Varying a minibinder against a DUF1062 protein

The surface covered by this binder ran from a short helical stretch, across several strands, to the loops beside them, and it mixed charged side chains with nonpolar patches. It belonged to our target, a DUF1062 domain-containing protein from Actinomycetes.

The target sequence was: MNQSLGSRVPVDCGGFDVDRKALWVIRELGLPAIVRACVSCRSTRHRPTGKIRVNASGKLLDVWLLIGCALCGRTSKIPVHERIHVQALESERLLMFENNDPAMVRQLTVDGAPAGRASYRLDWSGTWELETDMPFHRPDPERPVPLEVVVRFELPAPVRVERLLMTGFGLSRSAVRGMAASGRLRLPMAVDAKAREDFTFHVVTTPPPSPAAPAVTSASARARRG

The starting design, a helical minibinder of 91 residues, was: MEEELVRALERLLRERIGFSDEEIAAILEEFRGASEEQGREIYEELEEIFGDPGKVSPQERYRRLFRILYRSWRDDEYAYQFAKLIVWKLL

The predicted pose of the binder on its target:
Amino acid sequence: MNQSLGSRVPVDCGGFDVDRKALWVIRELGLPAIVRACVSCRSTRHRPTGKIRVNASGKLLDVWLLIGCALCGRTSKIPVHERIHVQALESERLLMFENNDPAMVRQLTVDGAPAGRASYRLDWSGTWELETDMPFHRPDPERPVPLEVVVRFELPAPVRVERLLMTGFGLSRSAVRGMAASGRLRLPMAVDAKAREDFTFHVVTTPPPSPAAPAVTSASARARRG
Amino acid sequence: MEEELVRALERLLRERIGFSDEEIAAILEEFRGASEEQGREIYEELEEIFGDPGKVSPQERYRRLFRILYRSWRDDEYAYQFAKLIVWKLL
């Protein structure tokens, strides 16, 4: 991943003073659920067990990612390789399978179709938490302070920006949407988008100036967007 | 950044970890911009993880790679980007 423009250029606040900077780190708590019907119960949610199984029949290998039903616990298998000749597999890759290498388990889980057959859907709910290096700041109500927030991902996982903002500011969904609509959030993407990589955003005390235009209300903004 | 350290990192990335020339070039660009103190600290952790094959279990390697990012995240943008390029490729 190359972020040469975003990583080495100071964040531009559009001329506002930035009195406070926060670092938000999106921590990975676990792997996404694999969505498919359970063979034993009515659940569709499975989690990787952390294990990869390698079986040999002569010189042919079968490799599976082992998953467990979130409701009943039944172990089942996702094909990774089927009847692959042992010589077609790099020794390093085979060793990673045999050692249940956590990076390999993650890679296979997020690959939705490791054997190249029908893809599996992934449910990323509950896979991340937010950590911050700055204590809660209680702004003086008579002197509001702009905020620059640097968001860093521990791993590339899809995070709904709206949910992130709700979590990081302790705000309701409607409050977050209101901040975005009023121009108090300067985001590099739409508030209803997902982010997968680092970004920086700003909370401003006043919306950026709009030359010659009257103040835009929510109704006017909708009409213009048309 | 000390040139001997840059060459040591390049050897580790190529010979022990197995990055491509393109990946190494991108990593070294960030590394050269990092403070020598932060860059050396990260290099030494990577050398401990990868320098002696089999010394560090895959599970502990996974955890240590996450920790590298946190050491760099506050102060040195180049060190953080350098670490991220390595960690995200290996995870």

Every structure and binding outcome here was predicted by computation, and none was measured.

At the start, the binder's fourth helix reached from the target's D101 and P102 to its V25 and R152, while the fifth lay against target residues R152 to P156 and D198. All substitutions were in the binder, each pair made on the best design so far.

The Y70D+L91D substitutions were predicted to reduce affinity sharply. Y70, on the fourth helix, had rested against the target's R27, and the terminal L91 against its L155. The variant could not be placed reliably. A carboxylate is a poor partner for leucine, which may have contributed, but either change could have been responsible.

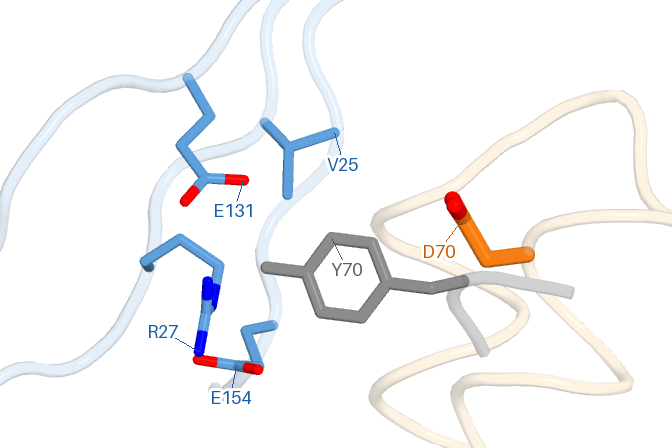
Y70D is overlaid on the earlier pose, with the old side chain gray, the new one orange, and target residues V25, R27, E131 and E154 blue. Throughout, dashed lines are the polar contacts of just the one model drawn; the discussion ignores those that don't recur across predictions.

Against the starting design, R74A+W88R was computed to be far worse. R74 had formed a salt bridge with the target's D133. W88, on the fifth helix, had covered target residues F153 to P156 and hydrogen-bonded to the backbone of E154. No dependable pose emerged, perhaps because alanine has no charge and arginine cannot reproduce a broad indole ring.

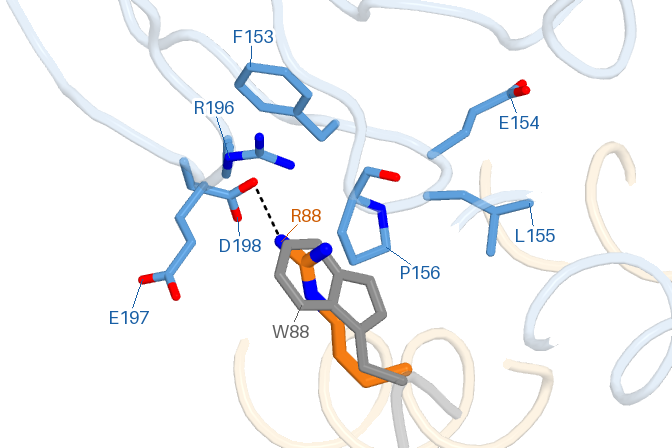
W88R is shown with target residues F153 to P156 and R196 to D198.

When P58L+K84W was introduced, predicted binding was greatly weakened. P58, early in the fourth helix, had touched the target's D101, and K84, on the fifth, had paired with its D198. The new arrangement was uncertain, so I could only suspect the lost charge pair or the added bulk.

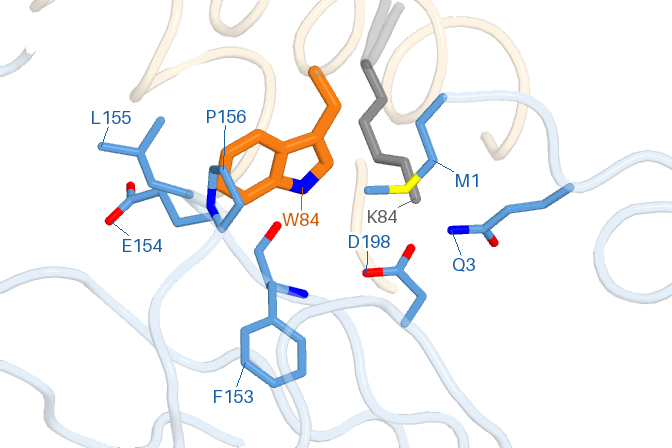
K84W is overlaid on the earlier pose, near target residues F153, E154 and D198.

If I had to sum up the prediction for Q59V+Y78Q, it would be "much worse". Q59 had leaned on the target's P102, whereas Y78, on the fifth helix, had no consistent target contact. The binder found no convincing position, and those modest contacts did not explain so large a loss.

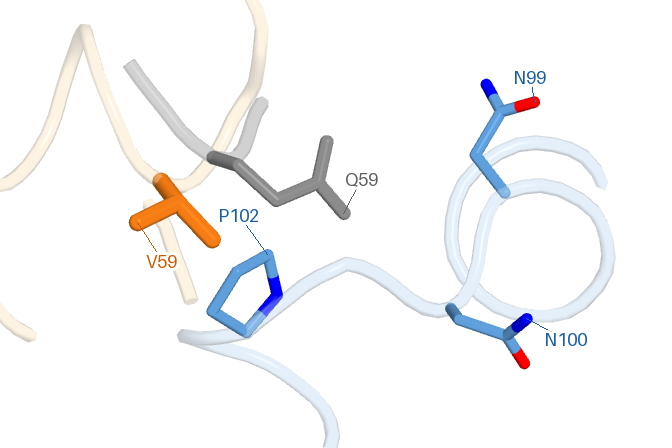
Q59V is overlaid on the earlier pose, beside target residues N99, N100 and P102.

The E29D+Y62L substitutions also cut predicted affinity severely. E29, on the second helix, had no steady partner, but Y62 had laid its ring against the target's helix at P102 and A103. Leucine might have covered that patch less well, although there was no trustworthy pose to check.

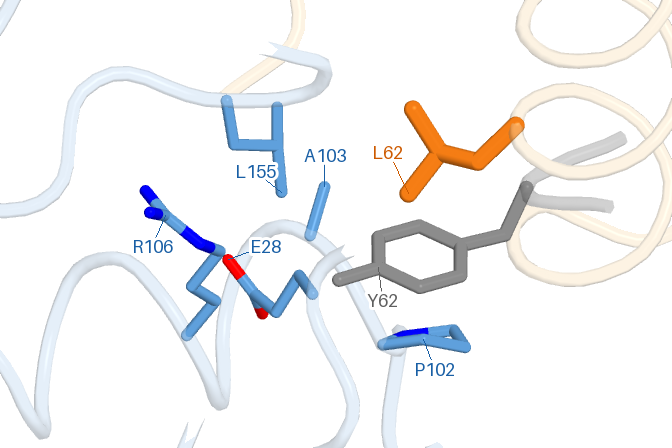
Y62L is overlaid on the earlier pose, near target residues P102, A103 and R106.

Compared with the start, still the best design so far, Y70I+W73M was predicted to bind far worse. Both substitutions removed rings from the fourth helix, where Y70 had met the target's R27, and W73 its L23, V25 and R152. With the binder's placement unresolved, I could not divide the loss between them.

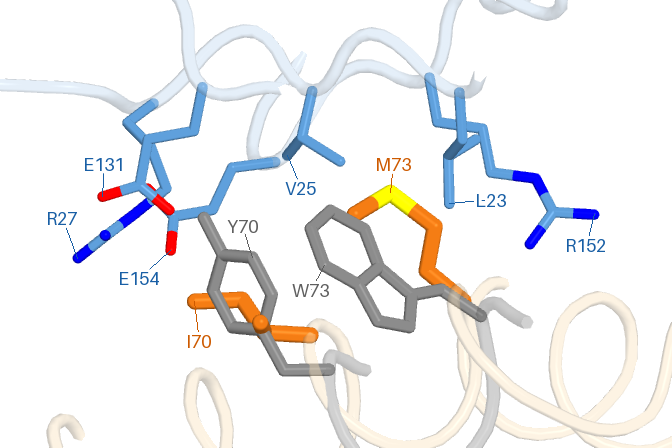
W73M+Y70I is overlaid on the earlier pose, with target residues L23, V25, R27 and R152.

When F66R+L69A was introduced, predicted binding was greatly improved. On the fourth helix, F66 had rested against the target's E154 and L155. Arginine kept the L155 contact, formed a salt bridge with E154 and hydrogen-bonded to the backbone of the target's E28. Position 69 only grazed E154 before and after, while the binder's L91 gained contact with the target's A103.

Arginine plausibly suited this spot because its hydrocarbon stem can lie against a leucine while its charged tip meets a glutamate. The smaller alanine may also have helped. Both substitutions were carried forward.

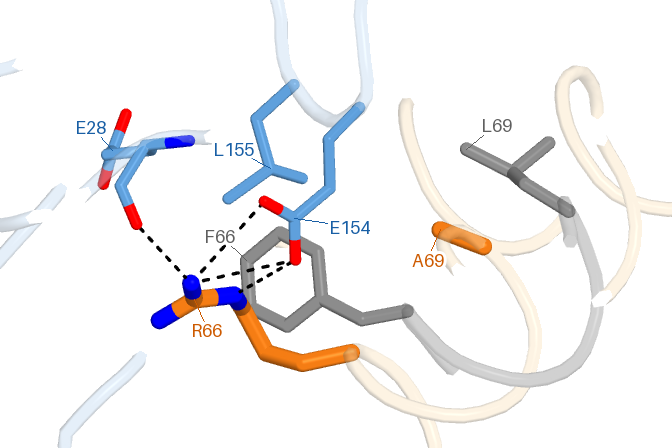
F66R+L69A is shown with target residues E28, E154 and L155.

My summary of E77L+L91F, as modelled against this new best, would be "far worse". E77, on the fifth helix, had formed a salt bridge with the target's R152, and leucine found no lasting contact. F91 still touched the target's A103 and L155, but lacked the backbone hydrogen bond that L91 had made to its Q107. Losing either polar interaction could have mattered.

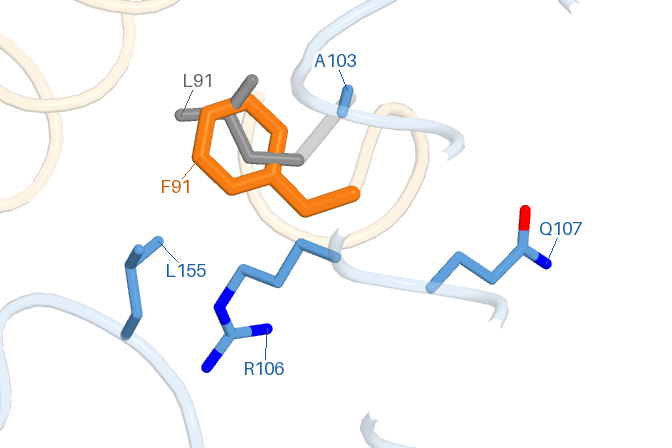
L91F is shown with target residues A103, R106, Q107 and L155.

The E30M+Y70F substitutions were expected to lower affinity drastically. In the best design so far, E30 on the second helix paired with the target's R8, while Y70 touched its R27 and E131 and hydrogen-bonded to the latter. Methionine removed the charge and phenylalanine the hydroxyl. Either might explain why no reliable complex emerged.

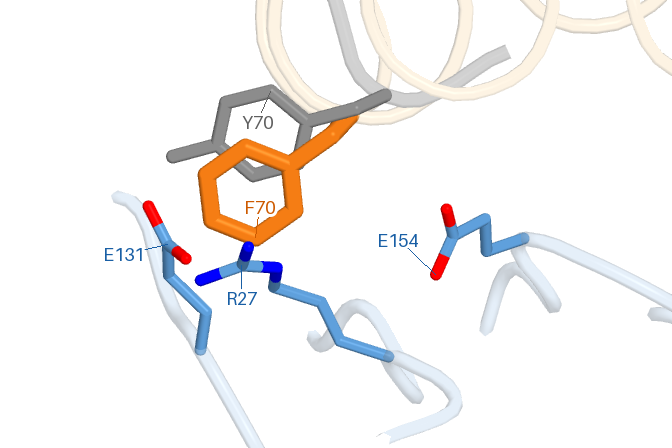
Y70F is overlaid on the earlier pose, beside target residues R27, E131 and E154.

Set against the best design so far, D75Y+Y80W was computed to be about equivalent. Loop residue 75 went from brushing the target's R152 to making a backbone hydrogen bond with it. On the fifth helix, W80 kept tyrosine's contact with R152 and its hydrogen bond to the target's D198, but lay against the target's F153 instead of bonding to its backbone. Elsewhere, the binder's K84 gained packing against D198, and Y70 lost its bond to the target's E131. Gains and losses seemed to cancel, and the pair was not kept.

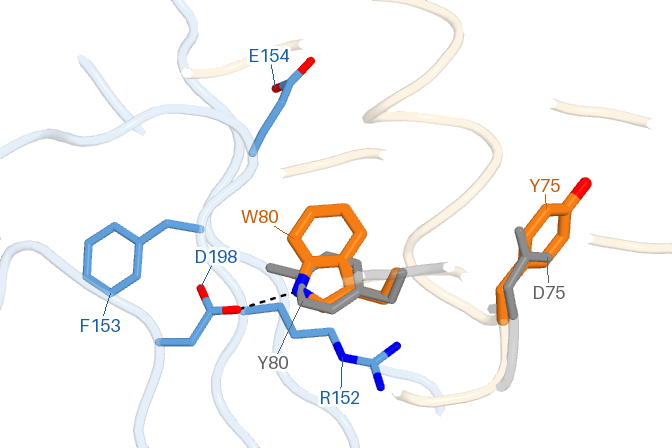
Y80W+D75Y is shown with target residues R152, F153, E154 and D198.

When W73M+D75M was introduced, modelled binding was improved. W73 had by now been lying against the target's V25 and E131. Methionine kept V25 and the backbone hydrogen bond to the target's R152, and reached its F153 and E154, while M75 added its own backbone bond to R152. The binder's Y62 also met the target's R106, and R66 and R74 gained salt bridges to the target's E28 and E131, respectively.

A flexible side chain may have let the helix settle more snugly. W73M had fared badly alongside Y70I, so any benefit apparently depended on its surroundings. Both methionines were carried forward.

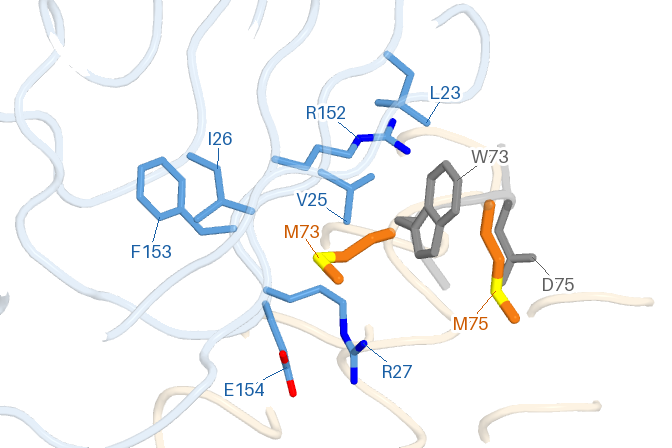
W73M+D75M is shown with target residues V25, R152, F153 and E154.

Put briefly, the prediction for R66E+K84L was "much worse". R66 had bridged the target's E28 and E154, and K84 its E197 and D198. The variant had no credible pose, probably because it put a negative charge beside the first acidic patch and took the positive partner away from the second.

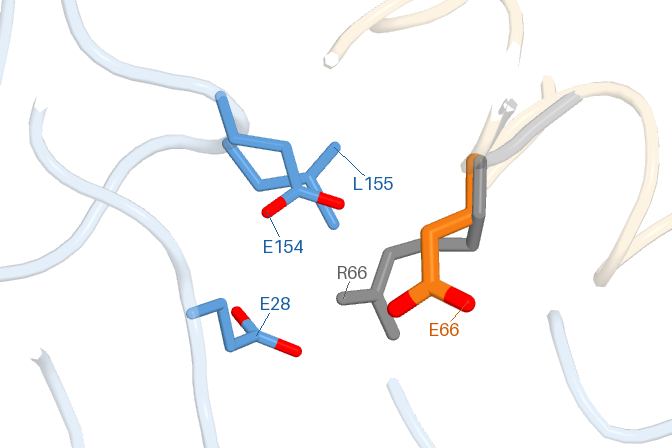
R66E is overlaid on the earlier pose, near target residues E28, E154 and L155.

The M73W+L90V substitutions reduced predicted affinity. The restored tryptophan touched the target's V25 and R27, giving up its F153 and E154. At the end of the fifth helix, L90 had made a backbone hydrogen bond to the target's Q107, whereas valine merely skimmed its A103. Binder Y80 regained a hydrogen bond to the target's D198, but Y62, R66 and M75 lost their recently gained contacts. This supported methionine at 73, although L90V clouded the comparison.

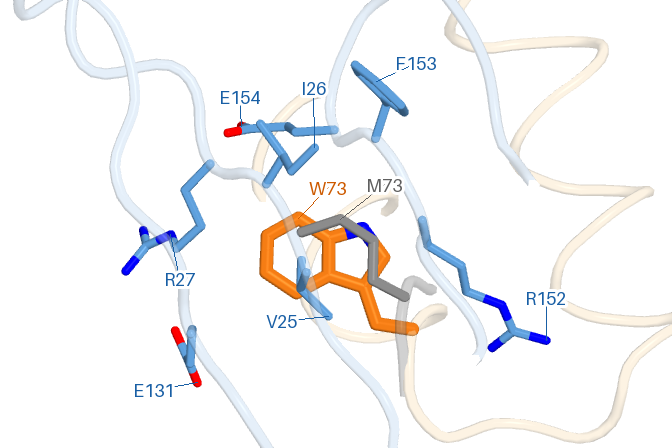
M73W is shown with target residues V25, R27, R152, F153 and E154.

Relative to the best design so far, Q59Y+K84Y was computed to be far worse. Tyrosines replaced the glutamine against the target's P102 and the lysine paired with its E197 and D198, and the binder's position became uncertain. Every replacement of K84 had removed its charge and accompanied a large loss, which suggested that the charge mattered.

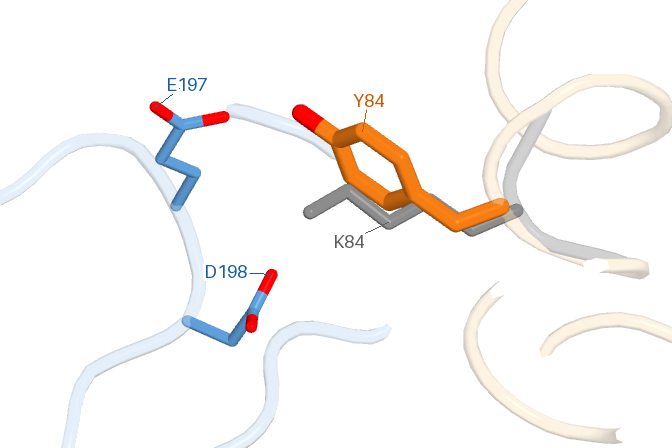
K84Y is overlaid on the earlier pose, beside target residues E197 and D198.

When A69Y+Y80E was introduced, predicted binding was severely weakened. A69 had sat against the target's E154, and Y80 against its R152 and D198, with a hydrogen bond to its F153 backbone. The binder shifted: Y69 met the target's L23 and K21 backbone, and E80 had no steady partner. Crowding at 69 or repulsion between E80 and the target's D198 could have driven the move.

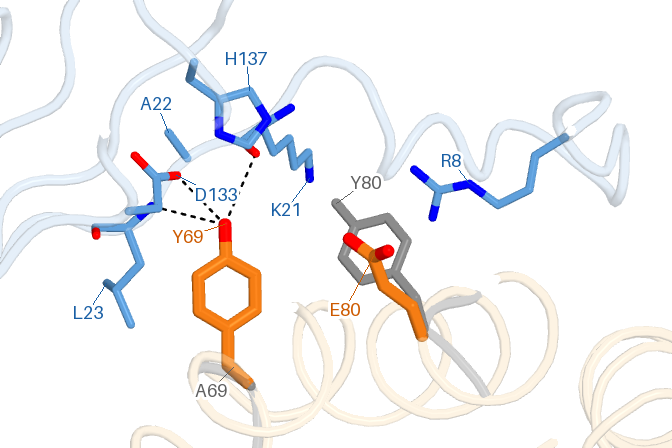
Y80E+A69Y is shown with the old binder laid onto the new pose, near target residues K21, A22 and L23.

If I had to sum up Y80D+W88Y, the computed verdict would be "far worse". Aspartate replaced the ring beside the target's R152 and D198. Tyrosine replaced the larger indole that had spanned the target's F153 to P156 and E197. No pose was dependable, and either charge repulsion or reduced coverage might have been the cause.

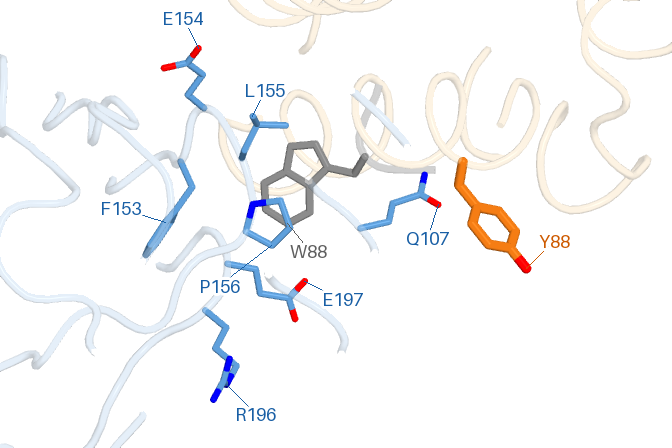
W88Y is overlaid on the earlier pose, with target residues F153 to P156 and E197.

The Y80R+L91I substitutions were predicted to reduce affinity steeply. Arginine brought a positive charge to where Y80 had touched both the target's acidic D198 and its basic R152. Isoleucine changed the branching where L91 had fitted against the target's A103 and L155. Repulsion from R152 or a poorer terminal fit seemed possible, but the complex was too uncertain to tell.

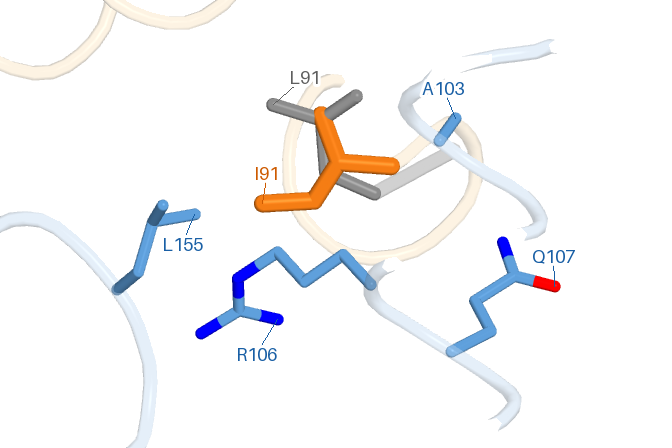
L91I is overlaid on the earlier pose, near target residues A103, Q107 and L155.

Against the best design so far, M73K+R74D was modelled as far worse. On the fourth helix, M73 had nestled against the target's V25, F153 and E154, and R74 had paired with its E131. The binder moved, leaving K73 just grazing the target's P135 and D74 without a regular partner. A charge on a largely nonpolar patch and an acid facing an acid were both plausible causes.

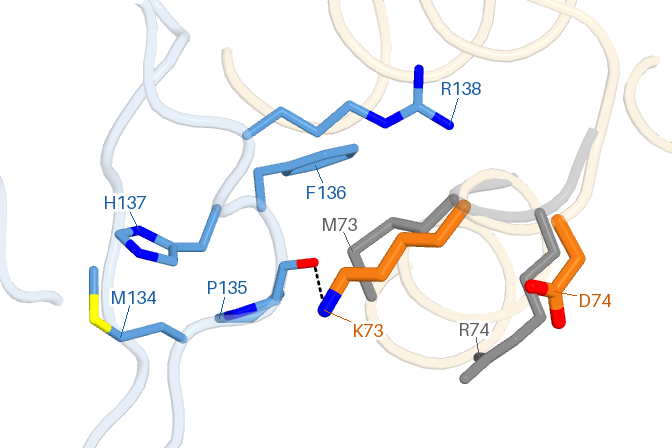
M73K+R74D is shown with the old binder laid onto the new pose, near target residues M134 to R138.

The best design overall carried F66R+L69A+W73M+D75M. It was predicted to bind far better than the start, with a confidently modelled interface.

Its sequence was: MEEELVRALERLLRERIGFSDEEIAAILEEFRGASEEQGREIYEELEEIFGDPGKVSPQERYRRLRRIAYRSMRMDEYAYQFAKLIVWKLL

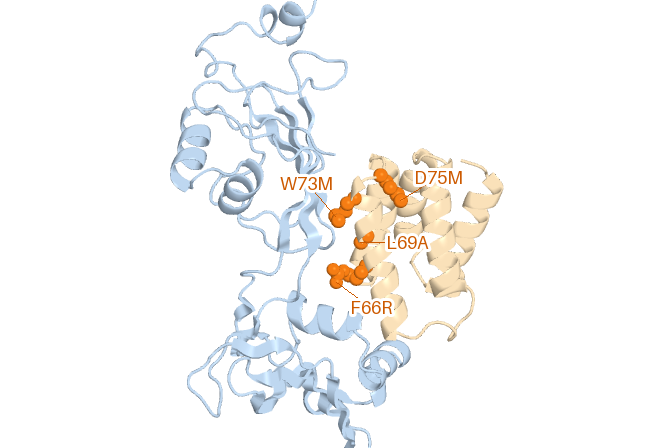
The final complex has the target in pale blue and the binder in pale orange, with the F66R+L69A+W73M+D75M side chains as orange spheres.

So what did this target want from a binder? Since substitutions came in pairs, each preference remained an inference. The predictions favored positive side chains facing the target's acids: R66 at E28 and E154, R74 at E131, and K84 at E197 and D198. They also favored keeping the acidic E77 opposite the target's R152.

For packing, they favored a small residue at binder position 69 and a flexible, nonpolar methionine at 73, with the backbones of 73 and 75 bonded to the target's R152. The binder's aromatic residues covered much of the rest: Y62 on the target's helix, Y70 on its R27, tyrosine or tryptophan at 80 on its R152, and W88 across its F153 to P156. L91 completed the interface against the target's A103 and L155. The predictions argued against acids at binder positions 66, 74 and 80, against removing the charge at 84, and against a bulky ring at 69 or a replacement for the tryptophan at 88.